User: What surface does this minibinder cover on its target, a putative bacterial acetyltransferase?

Target: MIIRKYDRKDCKAITKLFYDTVHTINRKHYTRAQLNVWADGYPDLDLWTSRFLSSHTLVAFDDGVLVGFGNIDDQGCLDMLYVHKDHQHKHIATMLCDQLEKLTQCKITTYASITAKGFFEKRGYKLIKTNNVIRKGIALTNFLMEKE

Starting binder: QVLSKKQIRYKFFQAFFRRARQLYGEGYDPKILVRVAFEELEKLLEKGEVTKEDVEKSVKETFKKAKELQ

Co-folded model of the target and the binder:
């Protein structure tokens, strides 16, 4: 397995992995309506590229196939961390998170999904705030978590 | 200090996404917000001399205009 810096050519594959992961792995804790708000299947590739180019973004490959990605900004916000639905048991999230956390000396913050909350708790993150938002009539919850 | 175009894009989107996360739940339409963001960035990139303060002002204007269009 190889972890490297994001390149512009990775964007389309990342948005597909994101969609597939949200609509499979996150199905455990979210309704179809919630998942459709989270990932509607029509990603703005310019916006996604801008998001990854304005932070430290890492991509993970196994045998030439994209299996995970994540990013962290200069002030310690771990923005995204996603692993391919068929590769969840290979510790890819742990390896990505370990490398992302090393890129900052700041307190690390993240807005975790219900699905990801346990993963961050096991890494020593503490729950700071539960956020509830209504979008298009659909309630979405995430958790602001921090690690010193 | 005057920023290069690459620095303008980097700082603009870093500030934009940070503010978007802070304003999570404030009722912004994501499509309108993104459209205005790219429009404001384009104006900033066409400007002669752009500072960090100009970038921050442009991000604030983005959220203001997006809210007015809703």

Reply: Two binder helices cover a helical stretch of the target from D46 to S54, an acidic patch at D73, D74 and D79, and strand residues Y111, V133 and R135. All structures and outcomes here are computed predictions, unconfirmed by experiment.

User: In which direction do the binder mutations F17E and R18T push binding? F17 rests on target L47 and R51, while R18 forms a salt bridge with target D73 and touches Q75.

Reply: Sharply downward, in the prediction. No reliable pose emerges, perhaps because an aromatic contact and a charge pair vanish together.

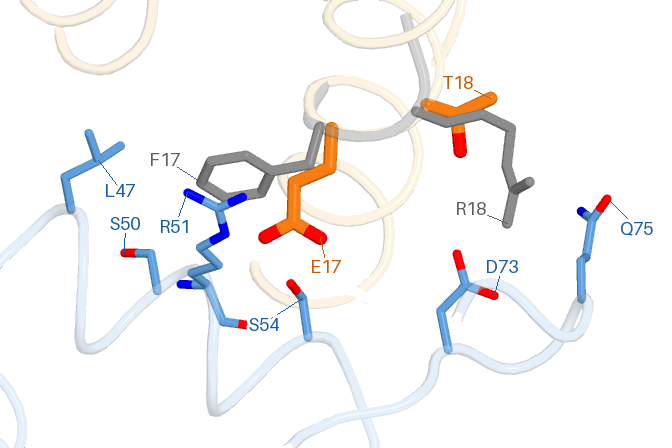
F17E and R18T overlaid on the earlier pose near target L47, R51 and D73, with old side chains gray, new ones orange and target residues blue. These views use one predicted model apiece and draw its polar contacts as dashes; the text counts only contacts that most of the models share.

User: Would Q14K with L33I tighten or loosen the grip? Q14 grazes target S54, D73 and D74; L33 has no consistent contact.

Reply: Loosen it, as modelled. The binder's placement is uncertain, although lysine might seem suited to those aspartates.

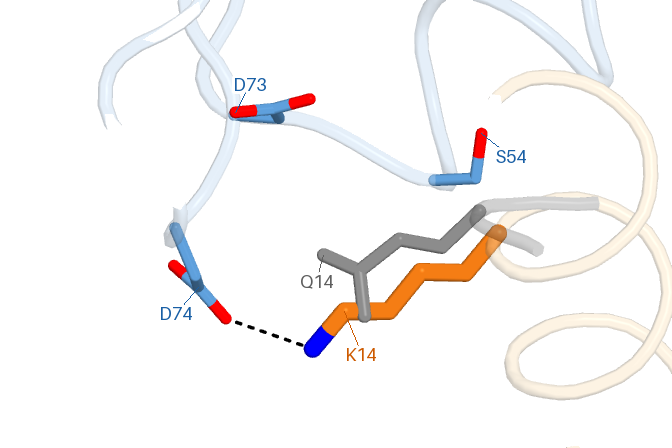
Q14K beside target S54, D73 and D74.

User: Suppose the starting design acquires Q14K with Q70E, which changes a loop residue lacking stable contacts. Where does binding move?

Reply: Downward, the prediction says, again without a dependable pose. The shared Q14K is the likelier cause, though it never appears alone.

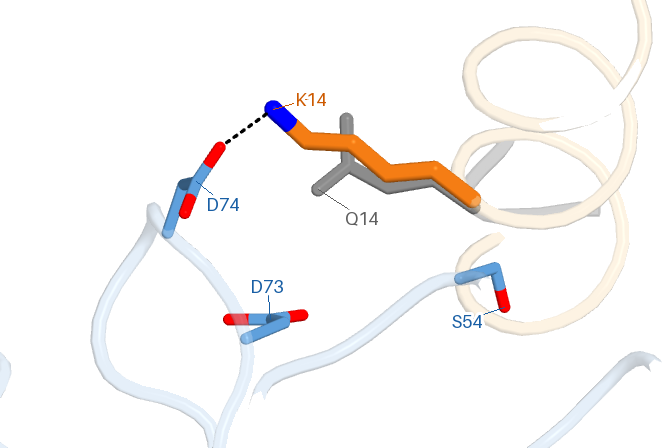
Q14K near target S54, D73 and D74.

User: What are F13V and R18Y likely to do? F13 lies against target S50, and R18 pairs with target D73.

Reply: Greatly diminish predicted binding. The complex is unresolved; valine may reach too little surface, and tyrosine cannot replace a positive charge.

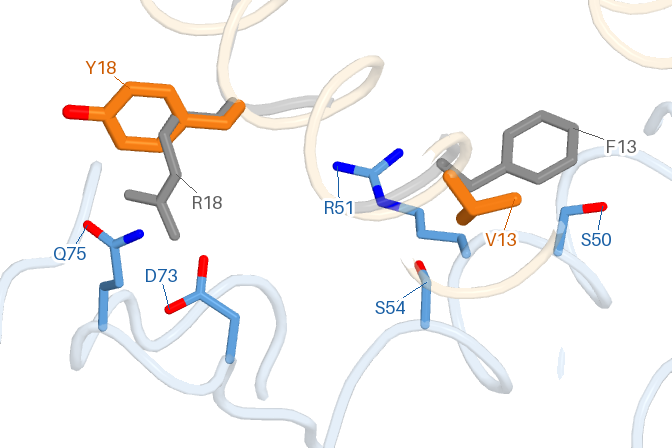
F13V and R18Y on the earlier pose, near target S50, D73 and Q75.

User: Rate Q14I with F17M, changing the light contact near target D74 and the ring on target L47 and R51.

Reply: Very harmful, by prediction. No clear pose remains, possibly because isoleucine cannot hydrogen-bond through its side chain and methionine lacks a flat face.

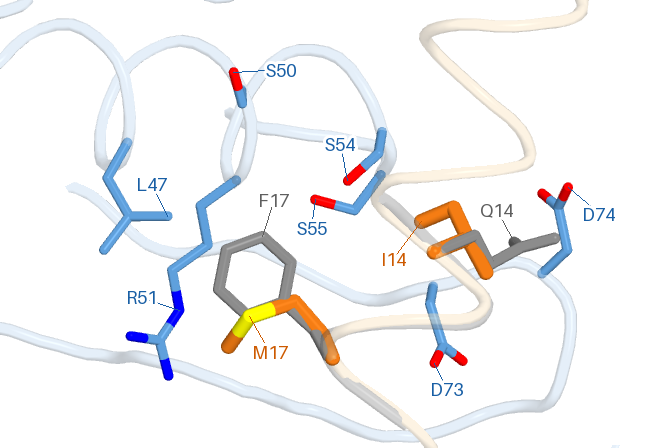
Q14I and F17M on the earlier pose, near target L47, R51 and D74.

User: Which way do F17I and R18M push binding, given the old contacts with target L47, R51 and D73?

Reply: Far downward, as computed, with no settled placement. Hydrophobic bulk alone seems a poor substitute for the ring and the charge.

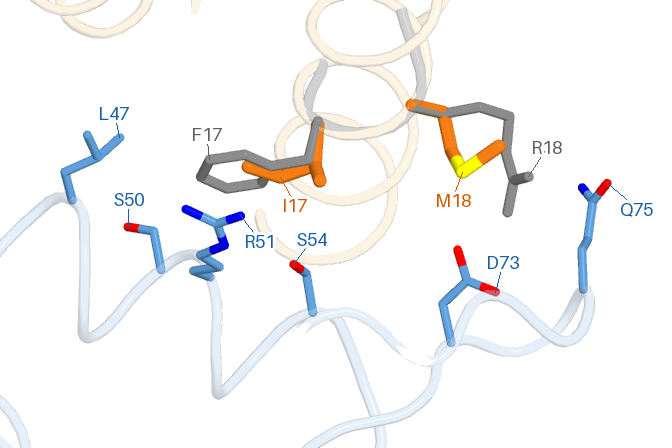
F17I and R18M on the earlier pose, near target L47, R51 and D73.

User: Would Q22K with Y28D tighten or loosen the grip? Neither original residue touches the target consistently.

Reply: Tighten it greatly, in the prediction, making this the best design so far. The pose shifts, and binder D28 nestles against target D40 and P43, hydrogen-bonding to W48 and the D40 backbone despite D40's like charge. Its own backbone bonds to target R135 and the W38 backbone. Binder E26 gains bonds to target Y82 and R135, while K22 only brushes target Y111 and V133. Anchoring the loop plausibly outweighs losses such as binder R21's salt bridge to target D73, but neither mutation is isolated.

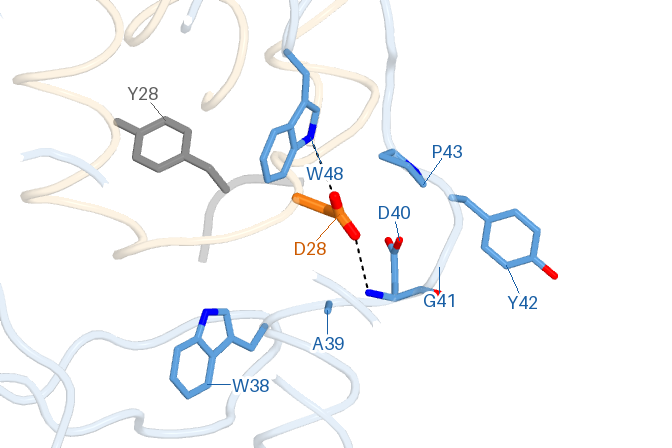
Y28D near target W38, D40, P43 and W48, with the old binder overlaid on the new pose.

User: If that design acquires Y24R and P30V, where does binding move? Y24 leans on target R135, which P30 skims.

Reply: Steeply downward, as modelled. The binder shifts, R24 bonds to the backbone of target Y111, and V30 makes only faint contacts. Binder E26 loses target Y82. Arginine may be unwelcome beside the target's positive R135.

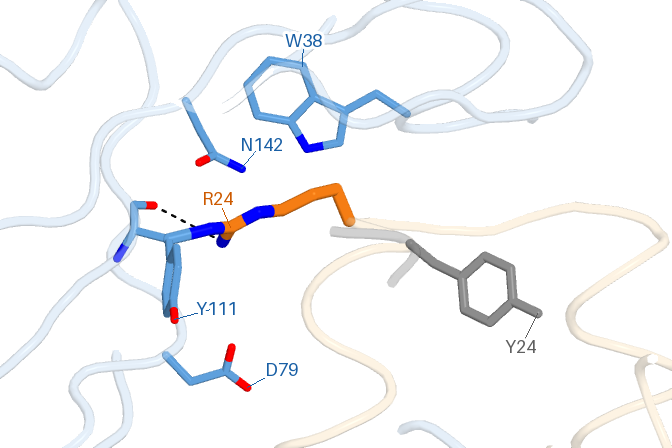
Y24R near target W38, D79 and Y111, with the old binder overlaid on the new pose.

User: What are R21V and V34I likely to do? R21 forms a salt bridge with target D79 and touches Y111; V34 meets target D44 and L47.

Reply: Severely diminish expected binding. There is no trustworthy pose, and valine presumably lacks the reach and charge that target D79 favors.

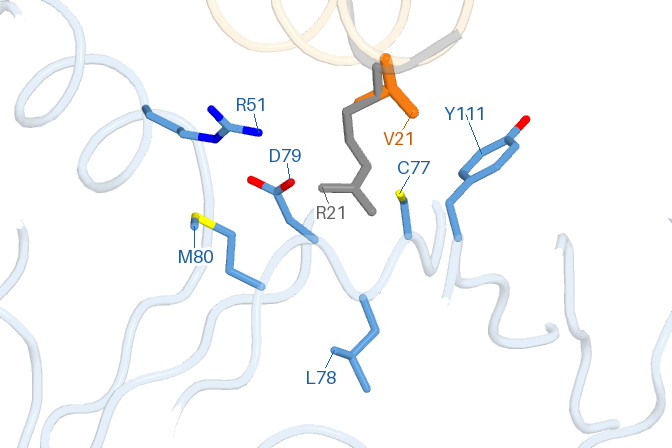
R21V on the earlier pose, near target D79 and Y111.

User: Rate G27Y with V34W. G27 lightly meets target F18, W38, W48, R51 and R135, and V34 sits on target D44 and L47.

Reply: Harmful, by prediction. Y27 only grazes target R135, W34 keeps target L47 but not D44, and binder E26 loses its bonds to target Y82 and R135. The added bulk may unseat the loop.

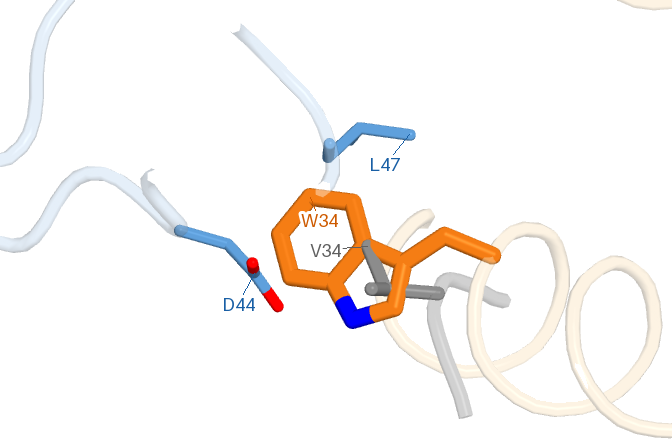
V34W beside target D44 and L47.

User: In which direction do R21M and L23A push binding? R21 pairs with target D79, and L23 hardly reaches target V133.

Reply: Strongly downward, as computed, leaving the pose undetermined. Methionine is long but neutral, which suggests that charge matters at 21, though L23A may contribute.

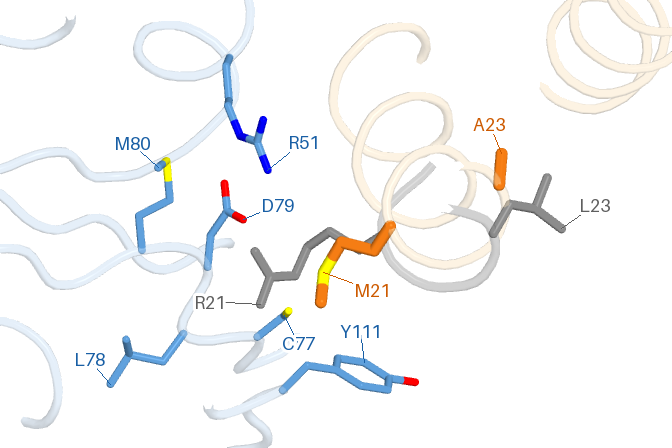
R21M and L23A on the earlier pose, with target D79 and Y111.

User: Would K22I alone tighten or loosen the grip? K22 merely brushes target Y111 and V133.

Reply: Loosen it drastically, in the prediction, with no reliable placement. Lysine is clearly preferred over isoleucine, but its faint contacts don't explain why.

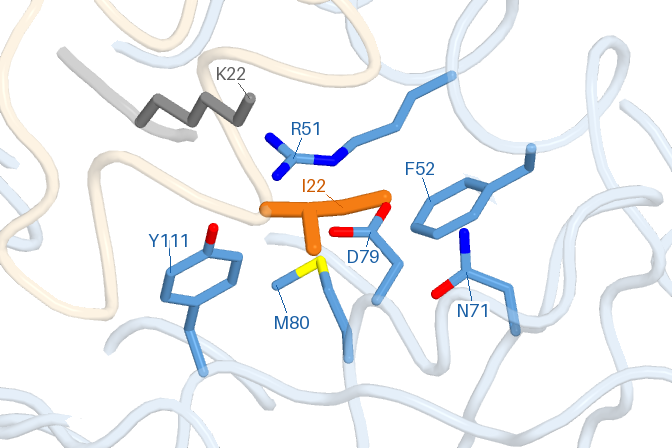
K22I on the earlier pose, near target D79, M80 and Y111.

User: Suppose the best design so far acquires G25D and E26Q. G25 skims target V133 and N142; E26 touches target W38 and bonds to Y82 and R135. Where does binding go?

Reply: Far downward, as modelled. No convincing complex forms. The loop may need glycine's backbone freedom, though the lost glutamate could also matter.

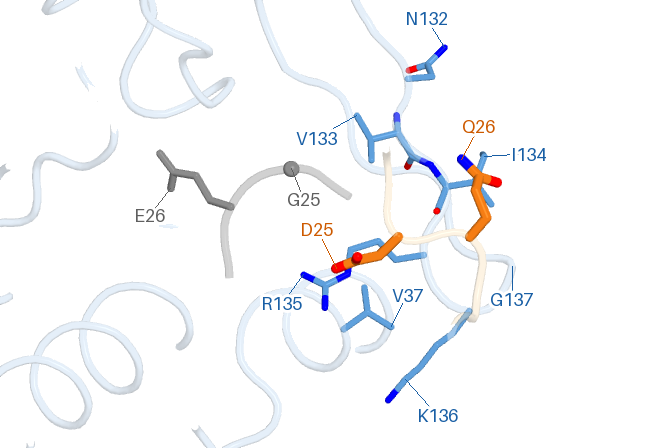
G25D and E26Q on the earlier pose, near target V133 and R135.

User: What are F17G and R21P likely to do? The old side chains engage target L47, R51, D79 and Y111.

Reply: Greatly diminish predicted binding. The pose is uncertain, probably because both contacts go and both replacements tend to destabilize helices.

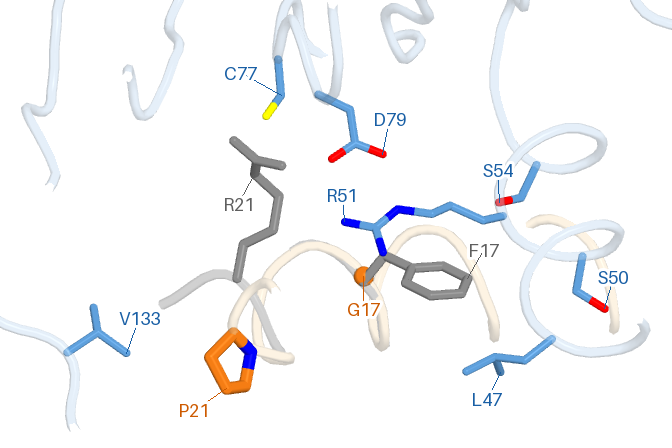
F17G and R21P on the earlier pose, near target L47, R51 and D79.

User: Rate Y10R with D29Y. Y10 touches target S54 and hydrogen-bonds to D74, while D29 rests on target L47.

Reply: Beneficial, by prediction, and both mutations carry forward. R10 keeps target S54, forms a salt bridge with D74 and bonds to the L53 backbone. Binder Q14 gains bonds to target D74 and the S54 backbone, whereas Y29 makes only glancing contacts. The new charge pair is a plausible cause, though not separated from D29Y.

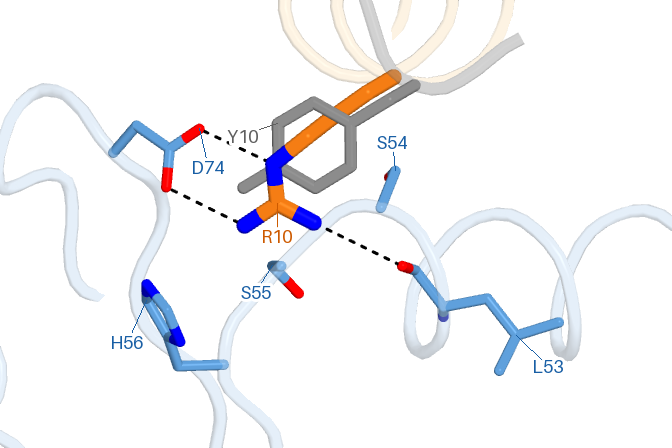
Y10R beside target L53, S54 and D74.

User: In which direction does E26T push binding? E26 now lies against target M80 and bonds to Y82 and, through its backbone, R135.

Reply: Upward, as computed, so this mutant becomes the best design so far. T26 trades target Y82 for a hydrogen bond to W38 while keeping M80 and R135, and binder F13 gains target L47. A short, neutral hydroxyl side chain may suit this largely nonpolar spot better than a carboxylate.

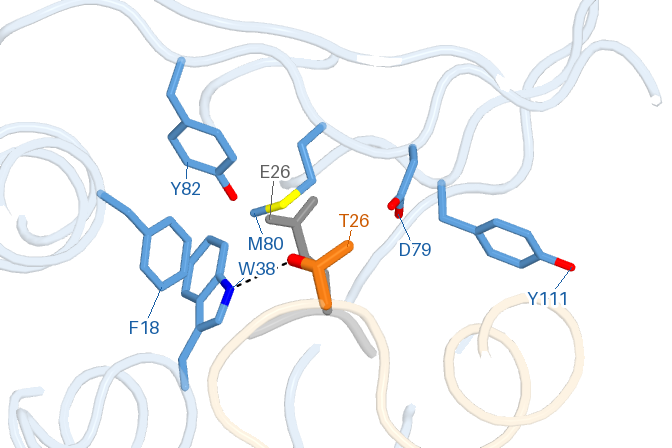
E26T among target W38, M80 and Y82.

User: Would D28Y tighten or loosen the grip? D28 bonds to target W38, D40, W48 and R135, but sits near D40's negative charge.

Reply: Loosen it, in the prediction. Y28 spreads over target F18, W48 and A39 through P43, and bonds to the W38 and G41 backbones. However, the bonds to target D40, W48 and R135 disappear, and binder F13 and F16 leave target L47. Aspartate's hydrogen bonds seem worth more than the broader packing.

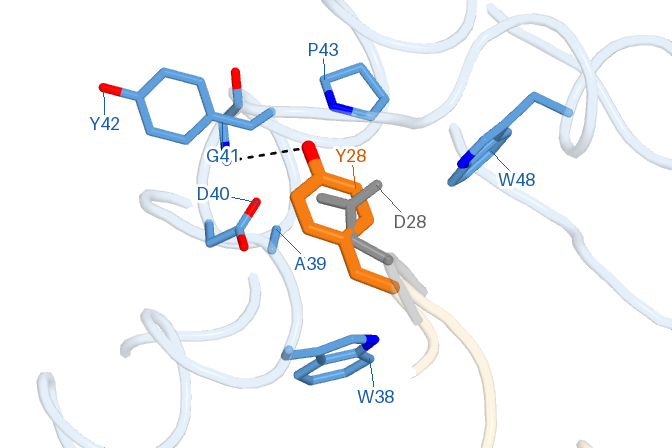
D28Y among target W38, D40, G41 and W48.

User: What are F17Y and Y24D likely to do? F17 covers target L47 and R51, and Y24 leans on target R135.

Reply: Sharply diminish modelled binding. Y17 keeps its packing and bonds to the backbone of target L47, while D24 forms a salt bridge with target R135. These gains don't explain the drop. Burying polar groups may be costly, and binder R21 also comes near the target's positive R51.

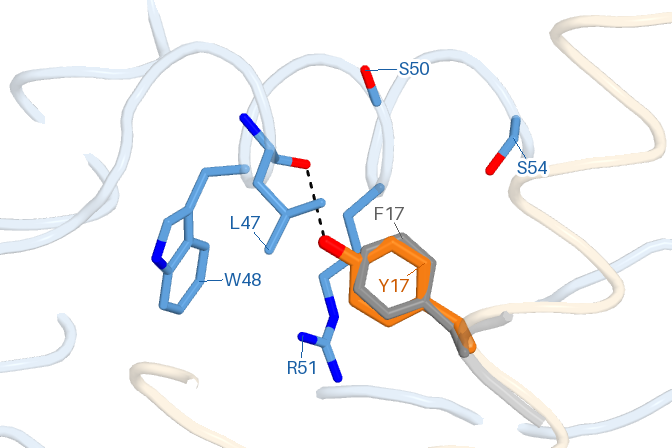
F17Y beside target L47 and R51.

User: Rate L23V with Y24K. L23 grazes target V133 and I134, next to Y24 on target R135.

Reply: Very harmful, by prediction, with no dependable pose. Lysine may repel target R135. Since aspartate and arginine mutants also fare badly, losing the ring may matter more, though each carries a second mutation.

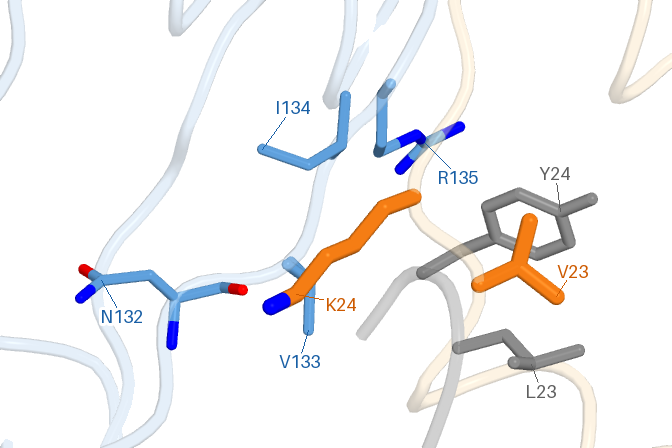
L23V and Y24K on the earlier pose, near target V133, I134 and R135.

User: Which design comes out best overall?

Reply: The one carrying Y10R, Q22K, E26T, Y28D and D29Y, which is predicted to bind far better than the start: QVLSKKQIRRKFFQAFFRRARKLYGTGDYPKILVRVAFEELEKLLEKGEVTKEDVEKSVKETFKKAKELQ

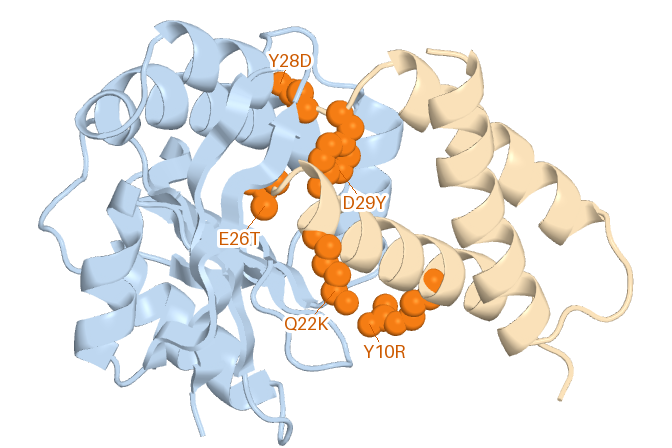
The final complex, with the target pale blue, the binder pale orange and side chains that differ from the start as orange spheres.

User: What does this target want from a binder?

Reply: The predictions favor a first helix that meets the acidic patch with arginines: R10 for target D74, and R21 for target D73 and D79, with Q14 hydrogen-bonding nearby. They favor hydrophobic cover over target L47 from binder F13, F16, F17, V34 and F38, and a ring at 24 against target R135. In the binder's loop, they favor threonine at 26 and aspartate at 28, bonding to target W38 and W48, probably helped by glycines at 25 and 27.

They disfavor isoleucine in place of K22 and tyrosine at 28. With less certainty, because the mutations come in pairs, they also argue against replacing Q14, F17, R18 or R21, putting a charge at 24, or adding bulk at 27 and 34.